The starting design was a nanobody that sat against a YCII-related domain-containing protein from unclassified Elusimicrobiota, touching it with all three CDR loops and part of its framework. Every structure and binding outcome here was computed, and none has been tested experimentally.

Target sequence: MVYVITMKMKEGKTFEPGVIQRHVEHLRSLDDNGRLVVCGPFKDGKGGMVVLRAQSQEEAEGMAKQDPFVAEGFEDYEVRELVAANRNNNYLLDSKQA

Starting nanobody: QVQLVESGGGLVQAGGSLRLSCAASGYTGNIVYTGWFRQAPGKEREGVAAMLIIVDSTLYADSVKGRFTISRDKGKNTVYLQMDSLKPEDTATYYCAAERLTTSPEDGFHWGQGTQVTVSS

In silico complex, binder last:
Amino acid sequence: MVYVITMKMKEGKTFEPGVIQRHVEHLRSLDDNGRLVVCGPFKDGKGGMVVLRAQSQEEAEGMAKQDPFVAEGFEDYEVRELVAANRNNNYLLDSKQA
Amino acid sequence: QVQLVESGGGLVQAGGSLRLSCAASGYTGNIVYTGWFRQAPGKEREGVAAMLIIVDSTLYADSVKGRFTISRDKGKNTVYLQMDSLKPEDTATYYCAAERLTTSPEDGFHWGQGTQVTVSS
């Protein structure tokens, strides 16, 4: 299943030395384990997104809490399950054909 | 090798203003964060203002929000901290910092030597 994690900087926080590097290392680990779909900061500067493969909402919440941005107290997060639409399911249009 | 050099510190009366500059030299590729920290005697170093480079967003500590402004001159590889409405509580050594994403984390974060700001009553 696919989960979207959105992150937003807490008010008054400016990050700490090295936290961005630790965040990237966390992302590499997720990717090495086949869990990362896509990630990045929003261009408007109002947070960022990490899209993950996980077995449950509970697992996805755990993965979000392990992100250094969250674990070290810099960002709030929200986790939402995404019903994936892609070429393999014709962007969910296969149900129309039934 | 990135080197950061702060300037513009000094002694100023409460209510006054100062503009700090941080000039970067050497390799500046992959800079993702630049910012200002401060440390007063007997206190821990704290973040003051930061810029997230990829998205050009700015962040401020609550204690300086509305009084301090971070900005950047991309052409000169220089970051500024405009400090207005200064208070005695702003007295500290101010450090410029930058984070570069590298494969060797020990080489990714850089500090300047610091510049003293003293705000008198």

Residues are numbered sequentially along each chain, not by an antibody scheme. Much of the interface centered on the target loop from E11 to G18. The binder's Y33 hydrogen-bonded to the backbone of target T14 and lay against F15 and I20, while binder L52 and L59 also met F15, and F37, F109 and W111 gathered around target P17. In CDR3, L101 rested on the target helix at I20, Q21 and V24, and E99 hydrogen-bonded to the backbone of G18 and Q21. Binder V55 reached target P41, K43 and G45, and framework K65 formed a salt bridge with target E11.

With T34M, predicted binding improved over the starting design. Neither threonine nor methionine at this CDR1 position kept steady contact with the target, so the contacts did not explain the gain. The edit was carried forward.

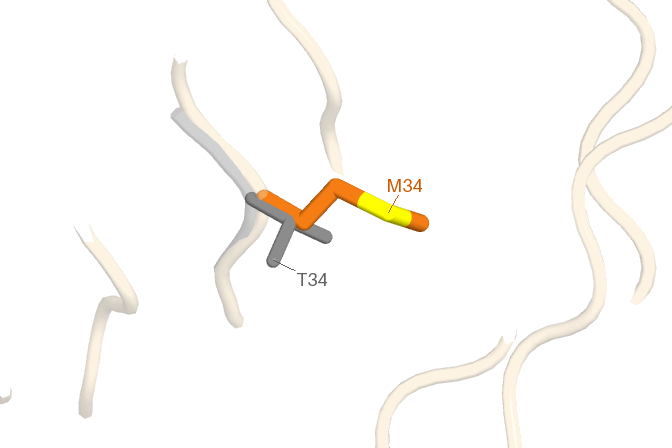
T34M is shown with the old side chain in gray and the new in orange; target residues are blue in the close-ups, but none is near enough to appear here. Here and below, any dashes link polar atoms that lie close in one sampled model; only those that persist from model to model count as bonds in the text.

Next to the best design so far, the Y33R and L59I variant was predicted to bind far worse. It could not be placed reliably on the target, so its contacts were unknown. Arginine put a flexible, charged group where a ring had covered target I20, and isoleucine reshaped the CDR2 side chain touching M9, T14 and F15. Either could have been responsible.

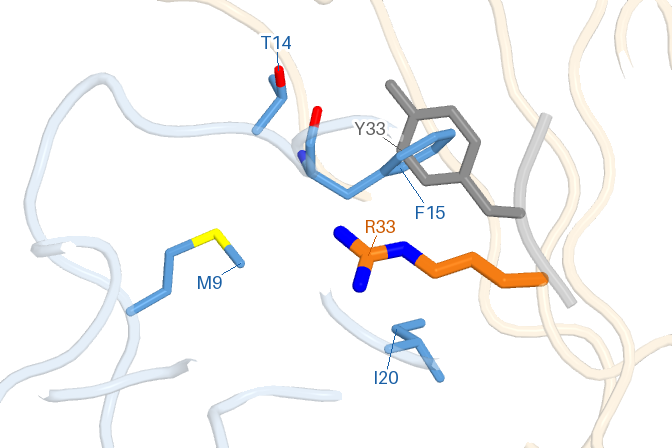
Y33R is shown with target M9, T14, F15 and I20.

In a word, the prediction for T102V was neutral. This CDR3 residue hydrogen-bonded to target Q21 through its own backbone, and valine kept that bond, suggesting that the threonine hydroxyl was dispensable at this stage. T102 stayed.

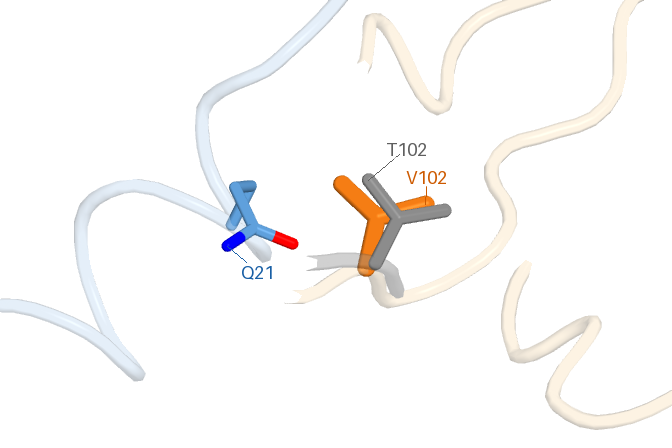
T102V is shown with target Q21.

After Y33E and L101M, the binder was expected to hold on far more loosely than the best design so far, and no dependable pose emerged. Glutamate brought a charge to the tyrosine's largely nonpolar site, while methionine replaced the leucine on target I20, Q21 and V24 with a more flexible chain. Their effects could not be separated.

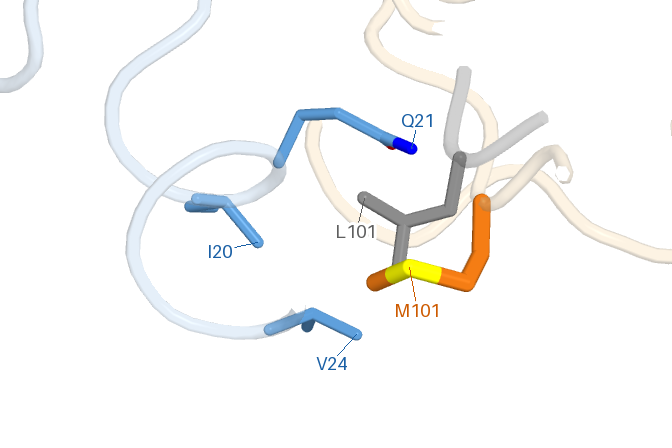
L101M is shown with target I20, Q21 and V24.

The S57K, P105S and F109Y variant was modeled as probably tighter than the best design so far. In CDR2, lysine touched target G45 as serine had. In CDR3, tyrosine kept an aromatic ring on target P17, and S105 gave up the proline's faint contact with Q21 and E25. Target F15 gained contact with binder Y33 and lost it with L59. No single edit could claim the credit, and all three were kept.

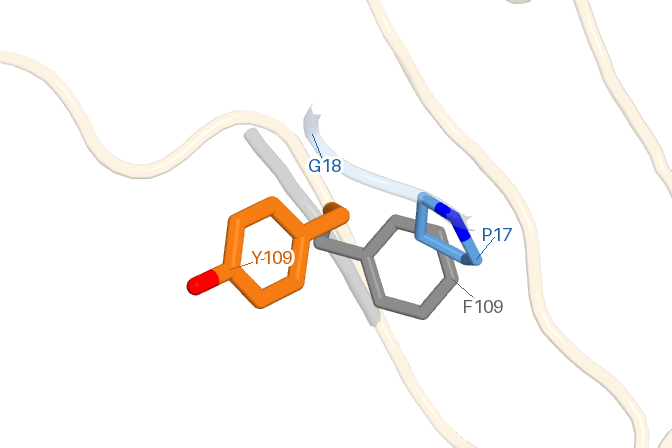
F109Y is shown with target P17 and G18.

Predicted affinity for the V55Y and K57L variant fell sharply, and its position on the target became uncertain. Binder V55 had fitted against target P41, K43 and G45, where a tyrosine may have been too bulky. Leucine also removed the charge beside G45, so crowding was only one possible explanation.

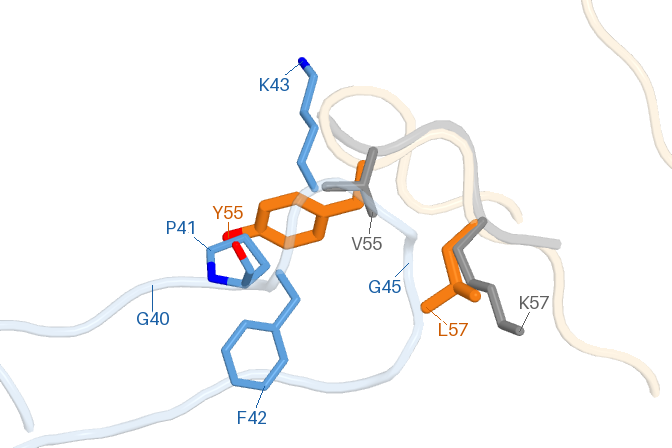
V55Y and K57L are laid onto the earlier design's pose, with target G40, P41, F42, K43 and G45.

With Y33A, I54V and L101S, computed binding deteriorated greatly, leaving no trustworthy pose. Binder I54 had only brushed target K43, but Y33 had covered F15, P17 and I20, and L101 had covered I20 and V24. Shrinking those two side chains plausibly removed too much nonpolar surface, along with the tyrosine's hydrogen bond.

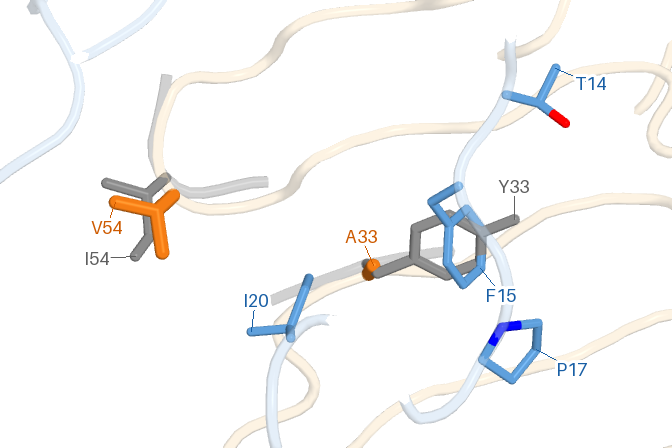
Y33A and I54V are shown with target T14, F15, P17 and I20.

The S104D variant was predicted to bind as well as the best design so far. The CDR3 serine had grazed target Q21 and E25, and aspartate made no lasting contact, as might be expected at the rim of an interface. Binder V55 also lost its contact with target K43. The edit was not adopted.

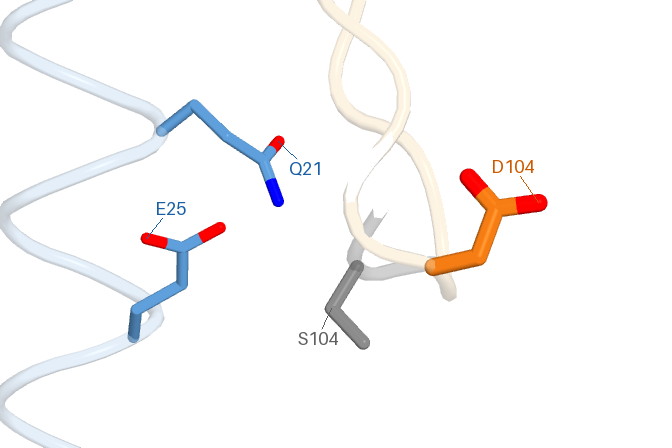
S104D is shown with target Q21 and E25.

For G29S and A97L, the predicted verdict was better. Position 29 in CDR1 made no steady contact before or after. At the base of CDR3, alanine had scarcely reached target P17, whereas leucine settled against it, plausibly filling space beside the nonpolar ring. Binder Y33 shifted its hydrogen bond from the backbone of target T14 to that of F15, T102 gained a backbone hydrogen bond to target R28, and E99 lost contact with I20. The leucine was the likelier contributor but was not tested alone. Both edits were carried forward.

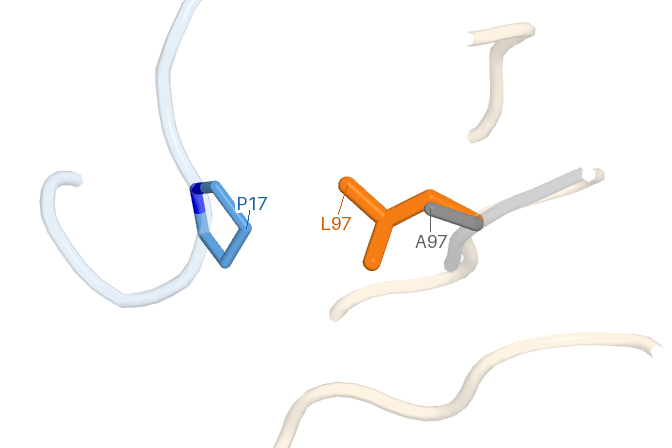
A97L is shown with target P17.

After Y33L, L101Y and S104R, the modeled hold on the target was far weaker, with no reliable pose. Leucine at 33 was still nonpolar, but had neither a ring nor a hydroxyl to offer target F15. Tyrosine added bulk where L101 had met target I20 and V24, and arginine added a long, charged chain at the rim. Any of these might have upset the fit.

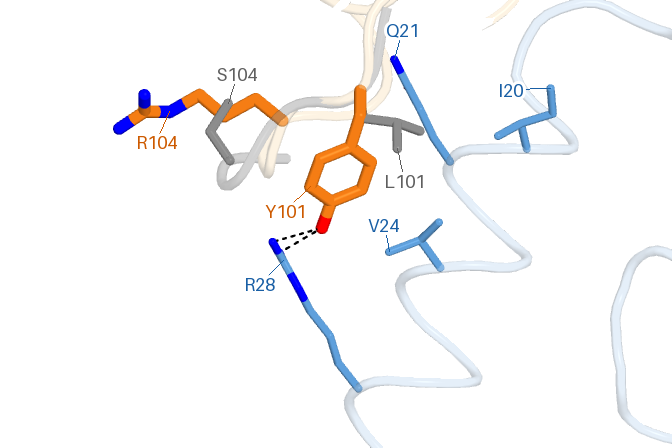
L101Y and S104R are shown with target I20, Q21, V24 and R28.

On its own, L59I looked far looser in the model than the best design so far. Leucine had touched target M9, T14 and F15, but isoleucine retained only T14, and the bond from binder T102 to target R28 disappeared too. The two side chains are isomers, yet isoleucine branches closer to the backbone, so this site appeared to depend on shape as well as hydrophobicity. It also meant that the earlier loss with Y33R and L59I could not be pinned on the arginine.

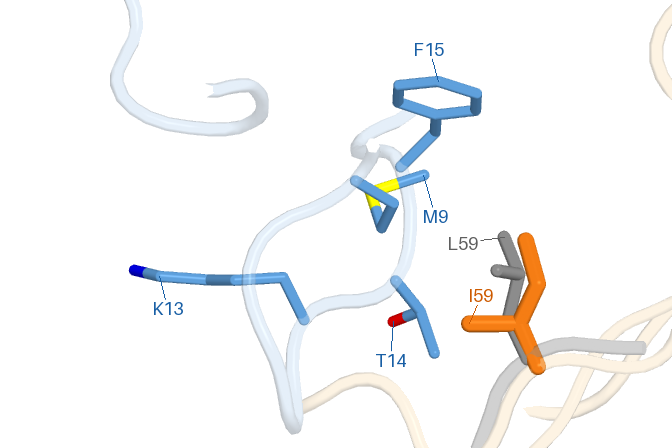
L59I is shown with target M9, K13, T14 and F15.

Predicted affinity for the E106G variant stayed about the same. Neither residue engaged the target steadily, which probably explains why CDR3 tolerated losing a whole charged side chain. E106 was retained.

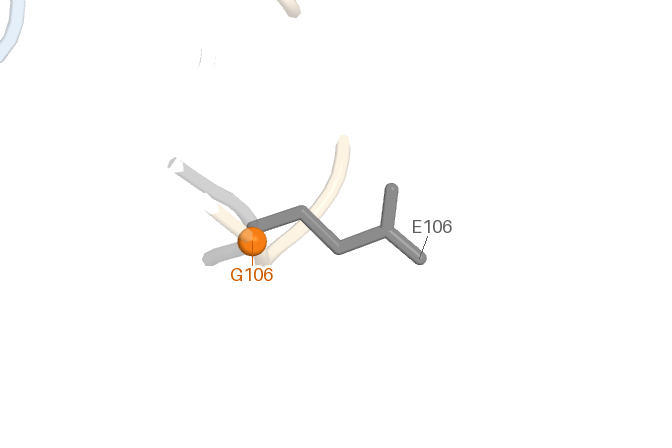
E106G is shown, with no target residue near enough to draw.

With A50V and L59F, predicted binding dropped far below the best design so far, and the pose could not be trusted. Both edits enlarged CDR2 side chains near target T14, which A50 had only just reached. A ring may have fitted poorly in the leucine's place against M9 and F15, consistent with a need for shape at 59, though the valine could also have interfered.

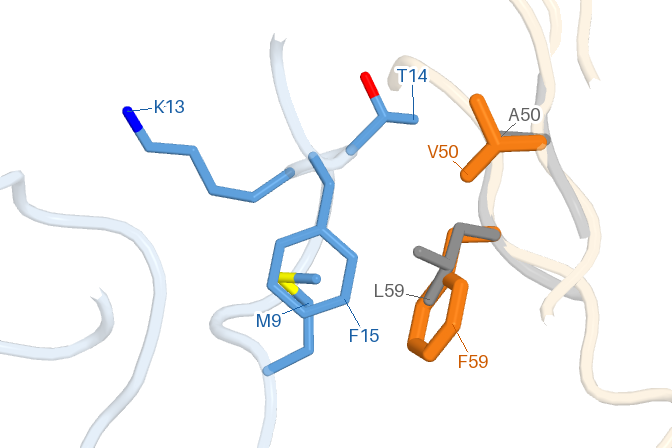
L59F and A50V are shown with target M9, K13, T14 and F15.

Beside the best design so far, the L52M, I54V and E99Y variant was expected to bind far worse. Binder M52 still met target F15, and Y99 lay on P17, G18 and Q21, but the glutamate's hydrogen bonds to the backbone of G18 and Q21 were gone. Binder W111 also left target P17. New hydrogen bonds, from binder V54 and D56 to target K43 and from Y109 to G18, and a contact between Y33 and P17 did not compensate. A carboxylate suits the exposed backbone NH groups near the start of a helix, so losing E99 was a plausible cause.

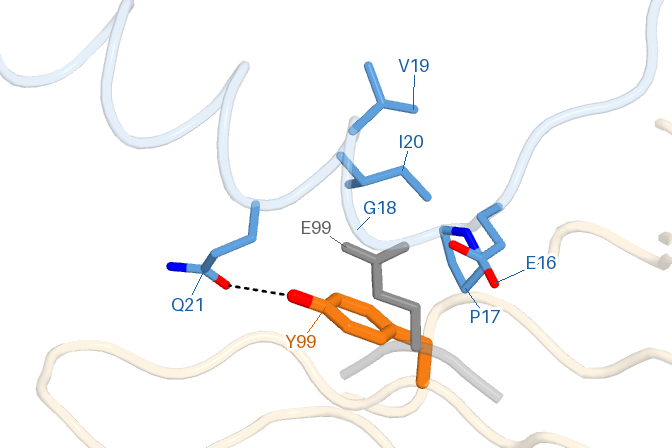
E99Y is shown with target E16 through Q21.

The prediction for L52W and E99W came down to far worse. Binder W52 met target I20 instead of F15, and W99 covered P17, I20 and Q21 without the glutamate's hydrogen bonds. Binder I54 and D56 gained bonds to target K43, but the V32 contact with target I20, the L59 contact with T14 and the K65 salt bridge with E11 were lost. The two large rings may have pushed the binder out of register.

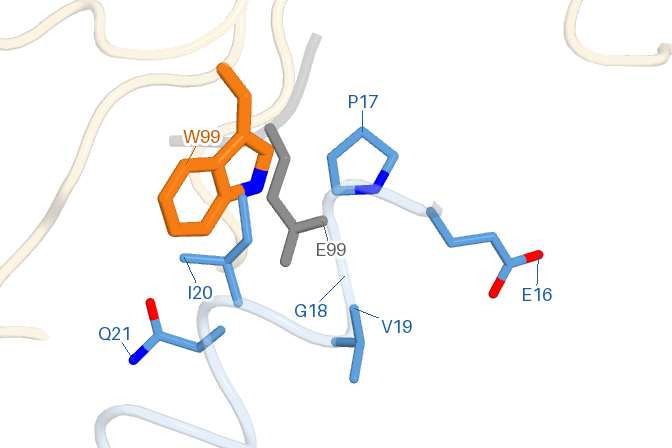
E99W is shown with target E16 through Q21.

After I54T and K57Q, the binder was predicted to hold on much more loosely. Threonine skimmed target K43 as isoleucine had, and glutamine stayed on target G45 and even added a hydrogen bond to its backbone. Binder V55 lost touch with G45, but these small shifts did not readily explain so large a drop.

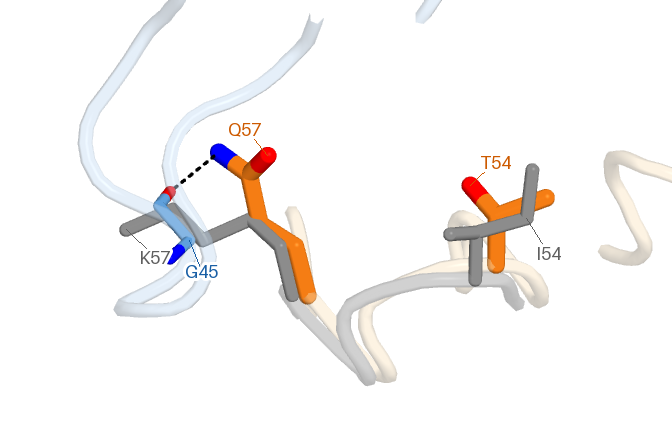
K57Q and I54T are shown with target G45.

Tried again on the updated binder, S104D was probably indistinguishable in predicted binding from the best design so far. Aspartate grazed only target Q21, where serine had also grazed E25, and the binder's framework R45 picked up a contact with target P17. The serine stayed.

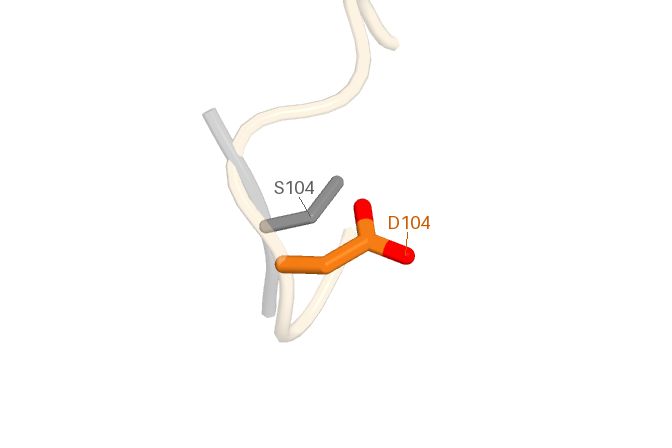
S104D is shown, with no target residue near enough to draw.

The best design overall was the one reached with G29S and A97L, which also carried T34M, S57K, P105S and F109Y. It was predicted to bind far better than the start, with a confidently modeled interface.

Final nanobody: QVQLVESGGGLVQAGGSLRLSCAASGYTSNIVYMGWFRQAPGKEREGVAAMLIIVDKTLYADSVKGRFTISRDKGKNTVYLQMDSLKPEDTATYYCLAERLTTSSEDGYHWGQGTQVTVSS

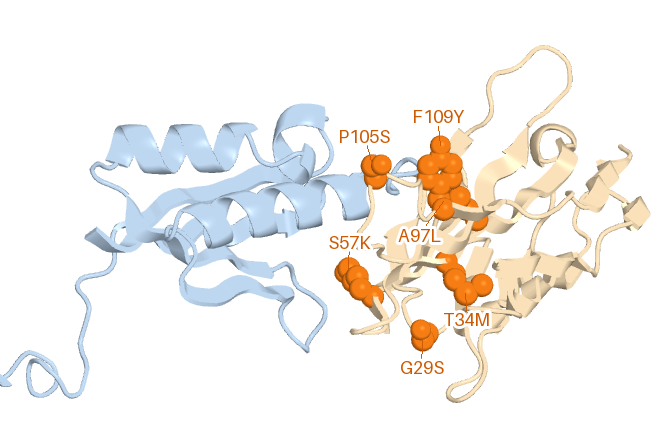
The final complex is shown with the target in pale blue, the binder in pale orange and the side chains that differ from the start as orange spheres.

The predictions favored a binder that fitted closely around the target's T14 to G18 loop and the adjoining helix. The clearest preference was for leucine at binder 59, against target M9, T14 and F15, where even isoleucine was costly. They also favored surrounding target P17 with binder L97 and the aromatic F37, Y109 and W111, and keeping M34 despite its lack of direct contact.

Other preferences rested on combined edits and were less certain: tyrosine at binder 33 for target F15 and I20, glutamate at 99 for the backbone of G18 and Q21, leucines at 52 and 101 for F15 and the helix, and compact V55 with I54 and K57 near target K43 and G45. Binder positions 102, 104 and 106 tolerated the changes tried singly but gained nothing. The models argued against replacing Y33, putting bulky rings at 52, 55, 59, 99 or 101, or assuming that an extra hydrogen bond meant tighter binding.